# Editing a minibinder against a YadA family adhesin

The target was a YadA family autotransporter adhesin from Glaesserella parasuis.

Target sequence: RIQNVAPGLISEQSTDAINGSQLYSLISQHKVQMGDIHNKINRNNKALRAGIAGSNAAAGLPQVYLPGKSMIAASAGTFKGQSALAVGYSRASDNGKLILKLQGNANTSGEMGGSVGVGYQW

Starting binder: SHASKAEMKRLLKRNMDRNAAFVRRLDAAGPESGFSPNDIRPMNEGIDEALAFGLRMIDENFPD

In silico complex, binder last:
């Protein structure tokens, strides 16, 4: 056991000894940084799962099927513990050839999504 | 974190405002869009009704 070591220079060219307080400080700093990274990964993961729940909700929205008619709809979606609600509006043109579908969704993690679709049928 | 009811409602309104903007572009494009003025009016009204429906669903089914 080597005692009474003054703080050494930490550099690429240094051959100084490092004391226990220097190592403790670096390890403690690393632990804080790793904790922060872990928390960011978890928050990002939750937000992405919630976005997918929103996409699932949008995919479940019913669509109008009669010419000249409109439909409003709601759908719920889930993914890996996250939930979302989508609402939609769809319209078939008077001749029935065009379908417009609009939607917006919001989720339990504060994310949102939306889409616009146009279809042609014959 | 967990979004509040009020936050979910604001997000939904923002989404539906973007959908309304798309309908304005369809209207500006005129007949080339394939949708007539008889289609455009219900689209605007339908967006407002869909939003109202969604806000009610949030109020009834999600915690504060």

Nothing was measured: all structures and binding effects here are computed predictions.

## Trial 1: F22Y

F22, in the binder's first helix, rested against target V116. Under F22Y, the predicted interface became neither stronger nor weaker, so the starting design remained the incumbent. Tyrosine kept the V116 contact, and binder N38 gained a backbone hydrogen bond to target R91. The shared aromatic ring probably did the same job in both.

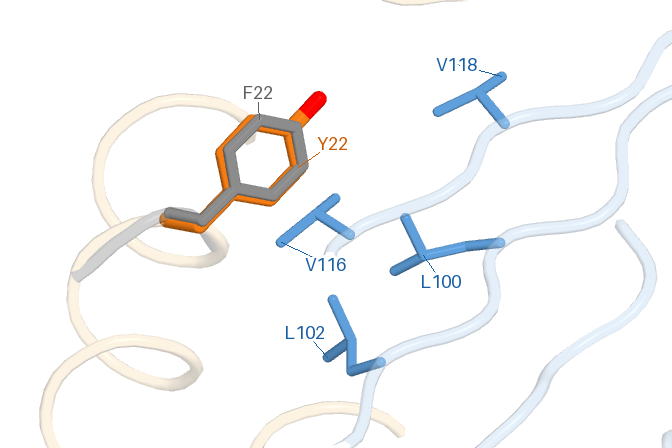
F22Y near target L100, L102, V116 and V118, with the old side chain gray, the new one orange and target residues blue. The close-ups each come from a single predicted structure, whose polar contacts are dashed; some don't hold up in repeat predictions, and the text doesn't count them.

## Trial 2: L11I

Binder L11, also in the first helix, lay against target A106, G110 and M112. With L11I, the binder was predicted to hold about as tightly as the incumbent, which stayed. Isoleucine kept those partners and added E111, while binder N15 lost contact with target M112. Either hydrophobic shape seemed to suit this patch.

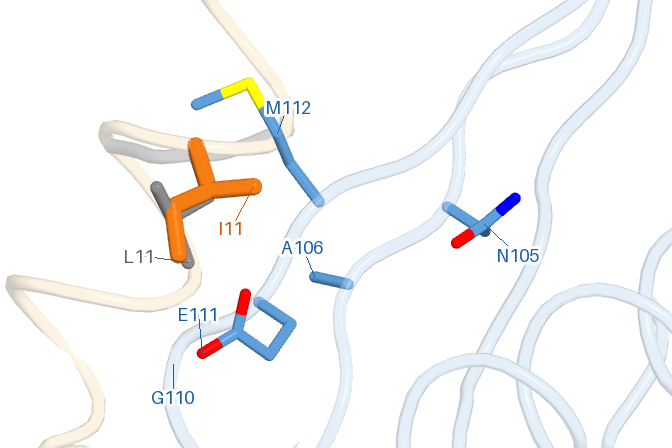
L11I beside target A106, G110, E111 and M112.

## Trial 3: G46P

Binder G46, in the second helix, only grazed target I72 and Y89. Once G46P was introduced, the predicted interaction weakened sharply, and the edit was discarded. The binder could no longer be placed reliably on the target. Proline lacks the backbone NH that a helix needs, so it may have kinked the helix or crowded the target strands.

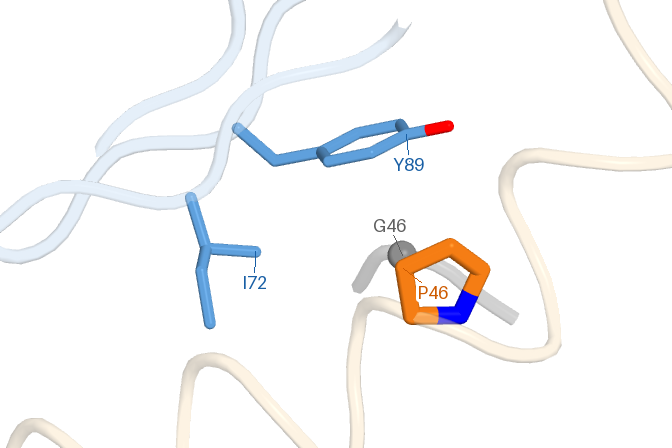
G46P with target I72 and Y89.

## Trial 4: H2Q

H2, in the binder's N-terminal loop, brushed target K46 and T108. For the H2Q variant, expected binding was on par with the incumbent's, and histidine stayed. Glutamine found no consistent partner, suggesting that this position contributed little.

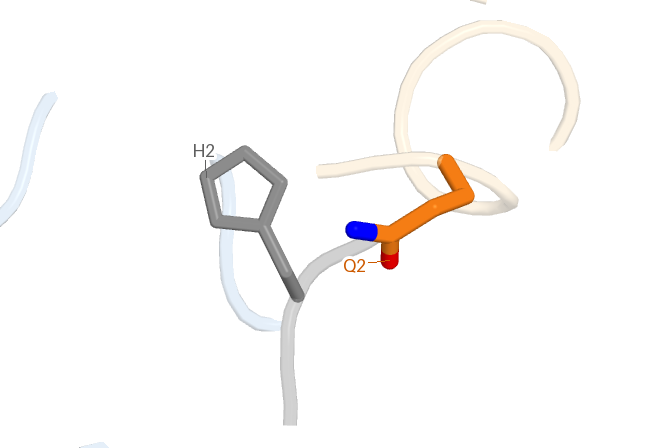
H2Q, with the old binder overlaid on the new pose and no target residue near enough to draw.

## Trial 5: M43Q

Binder M43, in the second helix, nestled against target Y89, R91 and L100, and its backbone hydrogen-bonded to Y89. M43Q seemed to hurt predicted binding severely and was rejected. No dependable bound arrangement emerged. Glutamine is close to methionine in size, so the likely problem was a polar amide in a largely hydrophobic site.

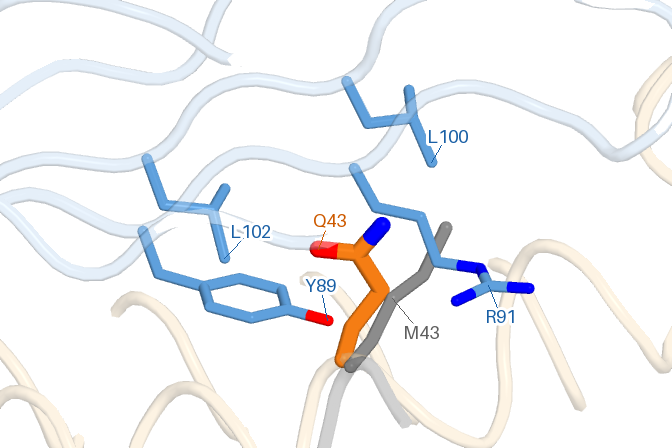
M43Q among target Y89, R91, L100 and L102.

## Trial 6: P42A

Binder P42, in the second helix, leaned on target R91 and made a backbone hydrogen bond to Y89. The P42A variant showed better predicted binding and became the incumbent. Alanine kept both interactions, while binder S36 and N38 gained hydrogen bonds to target D94, and binder D39 gained one to its backbone. Removing proline may have relaxed the helix and brought its start closer to that target loop.

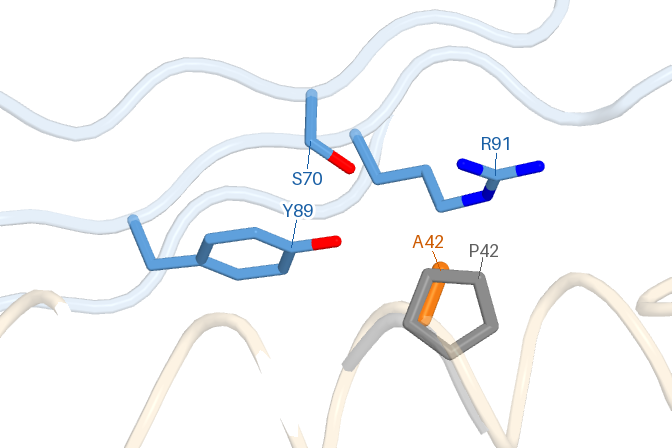
P42A near target S70, Y89 and R91.

## Trial 7: A50E

Binder A50, in the second helix, sat against target I72. Under A50E, the modelled interface became weaker, so the P42A design remained the incumbent. Glutamate left I72 for V87, G88 and Y89. Binder L12 lost target G104, although binder M8 and M57 picked up target N107 and L85. Burying a larger, charged side chain on this nonpolar surface probably cost more than the new contacts returned.

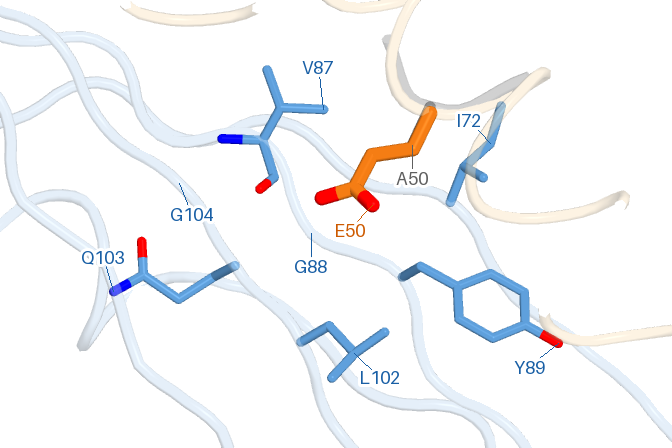
A50E with target I72, V87, G88 and Y89.

## Trial 8: F22Y

In the incumbent carrying P42A, binder F22 touched target L100 as well as V116. On this background, F22Y was predicted to bind much like the incumbent and was not kept. Tyrosine preserved both contacts, and its hydroxyl again offered no evident advantage.

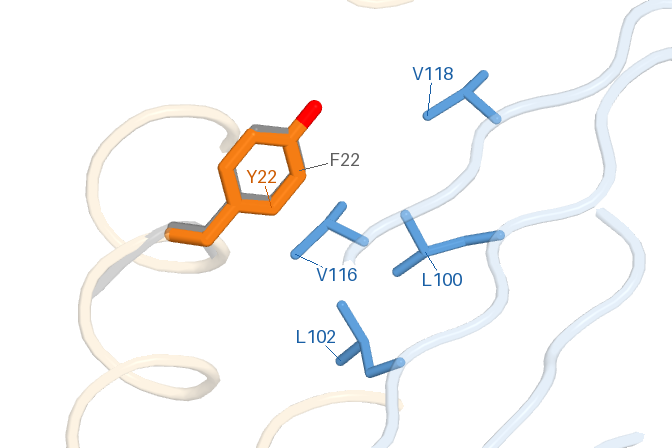
F22Y beside target L100, L102, V116 and V118.

## Trial 9: S1H

S1, the binder's first residue, skimmed target K46, T108 and S109. Once S1H was introduced, the predicted interaction persisted essentially unaltered, and serine stayed. Histidine only brushed T108, as might be expected at a loosely held chain end.

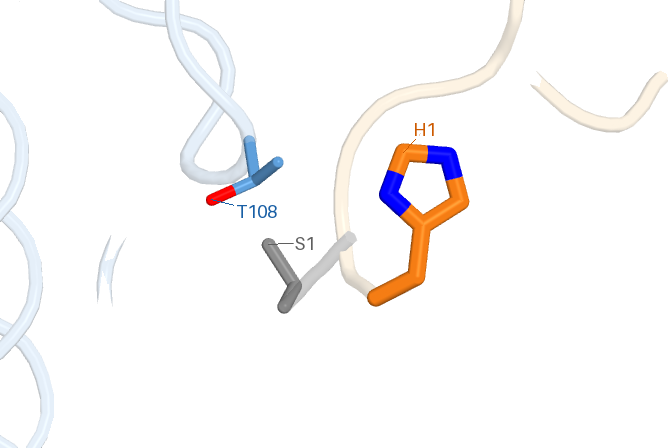
S1H near target T108, with the old binder overlaid on the new pose.

## Trial 10: R14N

Binder R14, in the first helix, lay along target M112. For R14N, expected binding was level with the incumbent's, and the edit was set aside. The shorter asparagine hardly reached M112, so neither that contact nor the positive charge appeared essential.

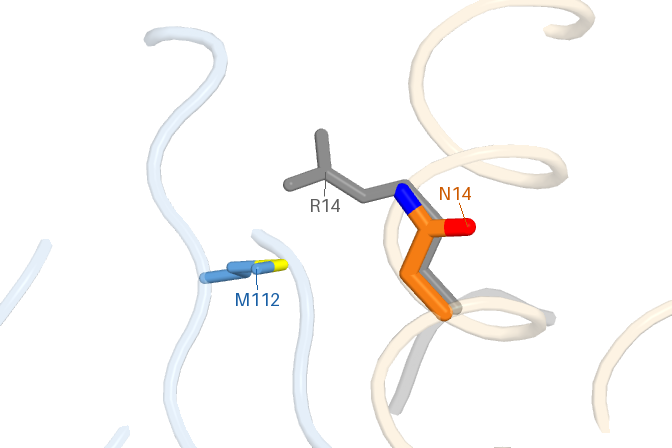
R14N next to target M112.

## Trial 11: F53I

Binder F53, in the second helix, covered target I72, A73 and A74. F53I looked neutral for predicted binding, leaving the incumbent in place. Isoleucine retained only I72, but binder M57 gained target A74 and L85, and binder L11 gained target E111. The nearby methionine may have made up for the missing ring.

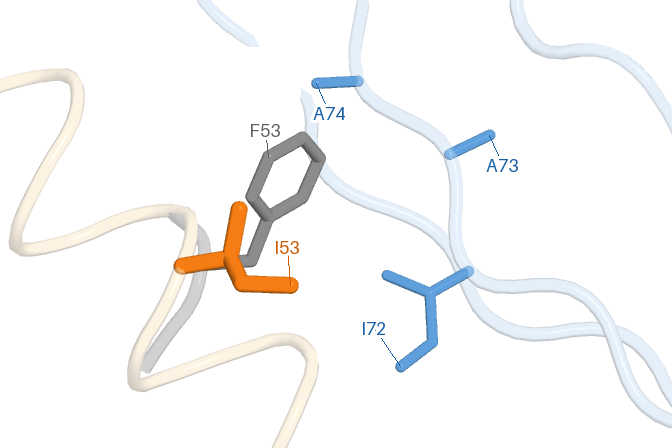
F53I against target I72, A73 and A74.

## Trial 12: L11V

In the incumbent, binder L11 contacted target G110 and M112. The L11V variant showed little change in predicted binding and was not adopted. Valine touched A106 and M112, while binder M8 gained target N107. Together with L11I, this suggested a site tolerant of different aliphatic shapes.

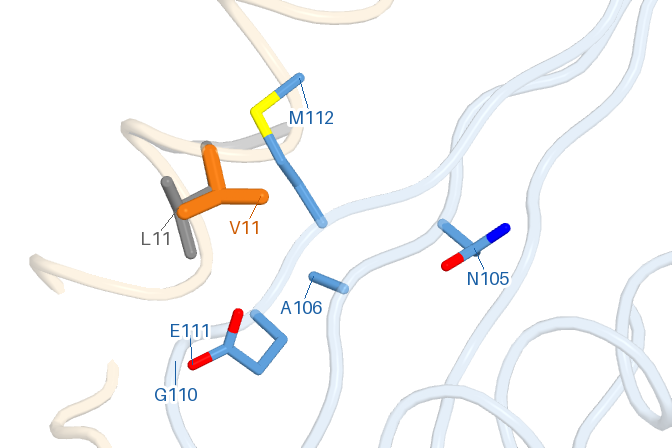
L11V near target A106, G110 and M112.

## Trial 13: E49I

Binder E49, in the second helix, made only glancing contact with target I72. Under E49I, the computed interface was about as strong as before, so glutamate stayed. Isoleucine settled against I72, and binder M8 again reached target N107. The hydrophobic pairing was plausible, but perhaps too peripheral to matter.

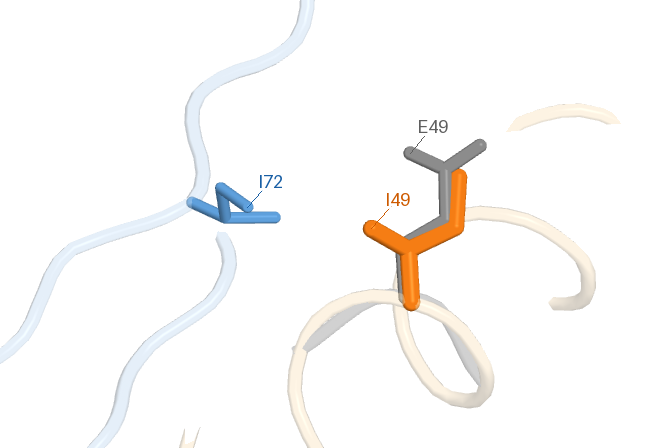
E49I beside target I72.

## Trial 14: F53V

The ring of binder F53 still spanned target I72, A73 and A74. With F53V, the binder was predicted to hold about as well as the incumbent, which was retained. Valine scarcely reached I72, while binder M57 again gained target A74 and L85. As with isoleucine, this neighbour may have compensated for the smaller side chain.

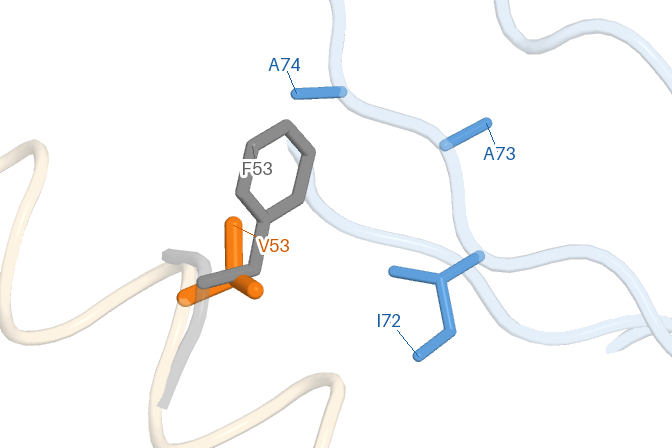
F53V with target I72, A73 and A74.

## Trial 15: N19Y

Binder N19, in the first helix, rested on target L102. Once N19Y was introduced, the predicted interaction remained about as strong, and the incumbent stood. Tyrosine contacted L102, Q103 and V116 and hydrogen-bonded to the backbones of Q103 and S115.

Elsewhere, binder L12 traded target V87 for M112, and binder D39 and F53 gained target D94 and V87, respectively. However, binder A3 lost its backbone hydrogen bond with target T108, and binder L11 lost target G110. The bulky ring seemed to shift the fit, with gains and losses cancelling.

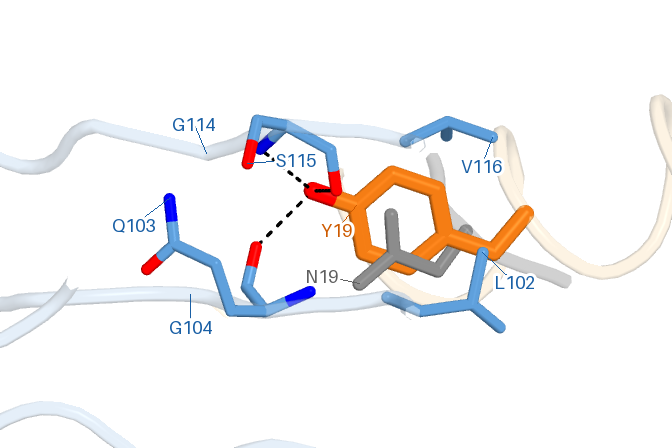
N19Y among target L102, Q103, S115 and V116.

## Trial 16: N15Q

Binder N15, in the first helix, sat on target G104 and hydrogen-bonded to the backbones of N105 and G113. For the N15Q variant, expected binding was stronger than the incumbent's, and it took over. Glutamine gave up those hydrogen bonds but lay across G104, G113 and G114. Binder A3, M8 and L12 gained contacts with target T108, N107 and N105, respectively. Glycines leave a strand surface open, and the longer side chain probably filled that space better.

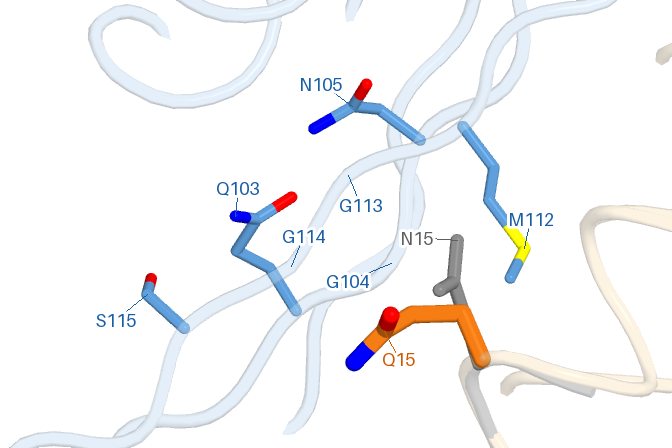
N15Q over target G104, N105, G113 and G114.

## The resulting design

The best design combined P42A and N15Q. It was predicted to bind far better than the starting binder, with a confidently modelled interface.

Final binder: SHASKAEMKRLLKRQMDRNAAFVRRLDAAGPESGFSPNDIRAMNEGIDEALAFGLRMIDENFPD

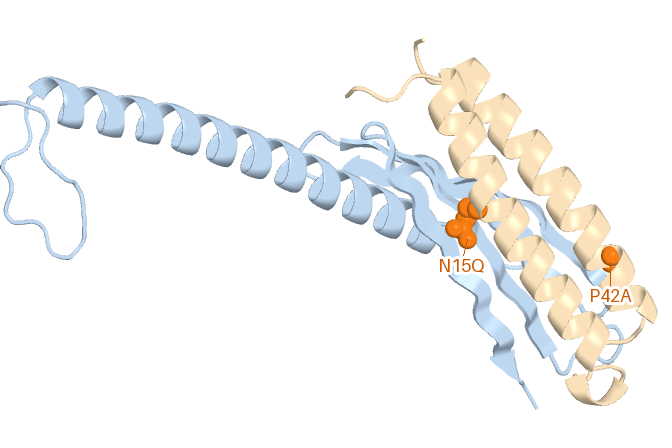
The final complex, with the target pale blue, the binder pale orange and the side chains that differ from the start as orange spheres.

## What this target wants from a binder

The predictions favor two helices laid against the target's largely hydrophobic strands. In the binder's second helix, they favor nonpolar M43 against target Y89, R91 and L100, and small, uncharged A50 against I72. Alanine was preferred to proline at binder position 42, apparently helping S36, N38 and D39 to hydrogen-bond with target D94. Binder D39 also formed a salt bridge with target R91.

In the first helix, the predictions favor glutamine over asparagine at position 15, covering the target's glycine patch. Binder M8, L12, M16, F35, I47, M57, I58 and F62 supplied further hydrophobic contacts across the interface, although none was tested by an edit.

Binder positions 11 and 53 accepted other hydrophobic side chains, and position 22 accepted either aromatic ring tried. The edits at 1, 2, 14, 19 and 49 made little predicted difference, even when they added contacts. The predictions argue most strongly against proline at binder position 46 and polar glutamine at 43, and also against a bulky, charged glutamate at 50.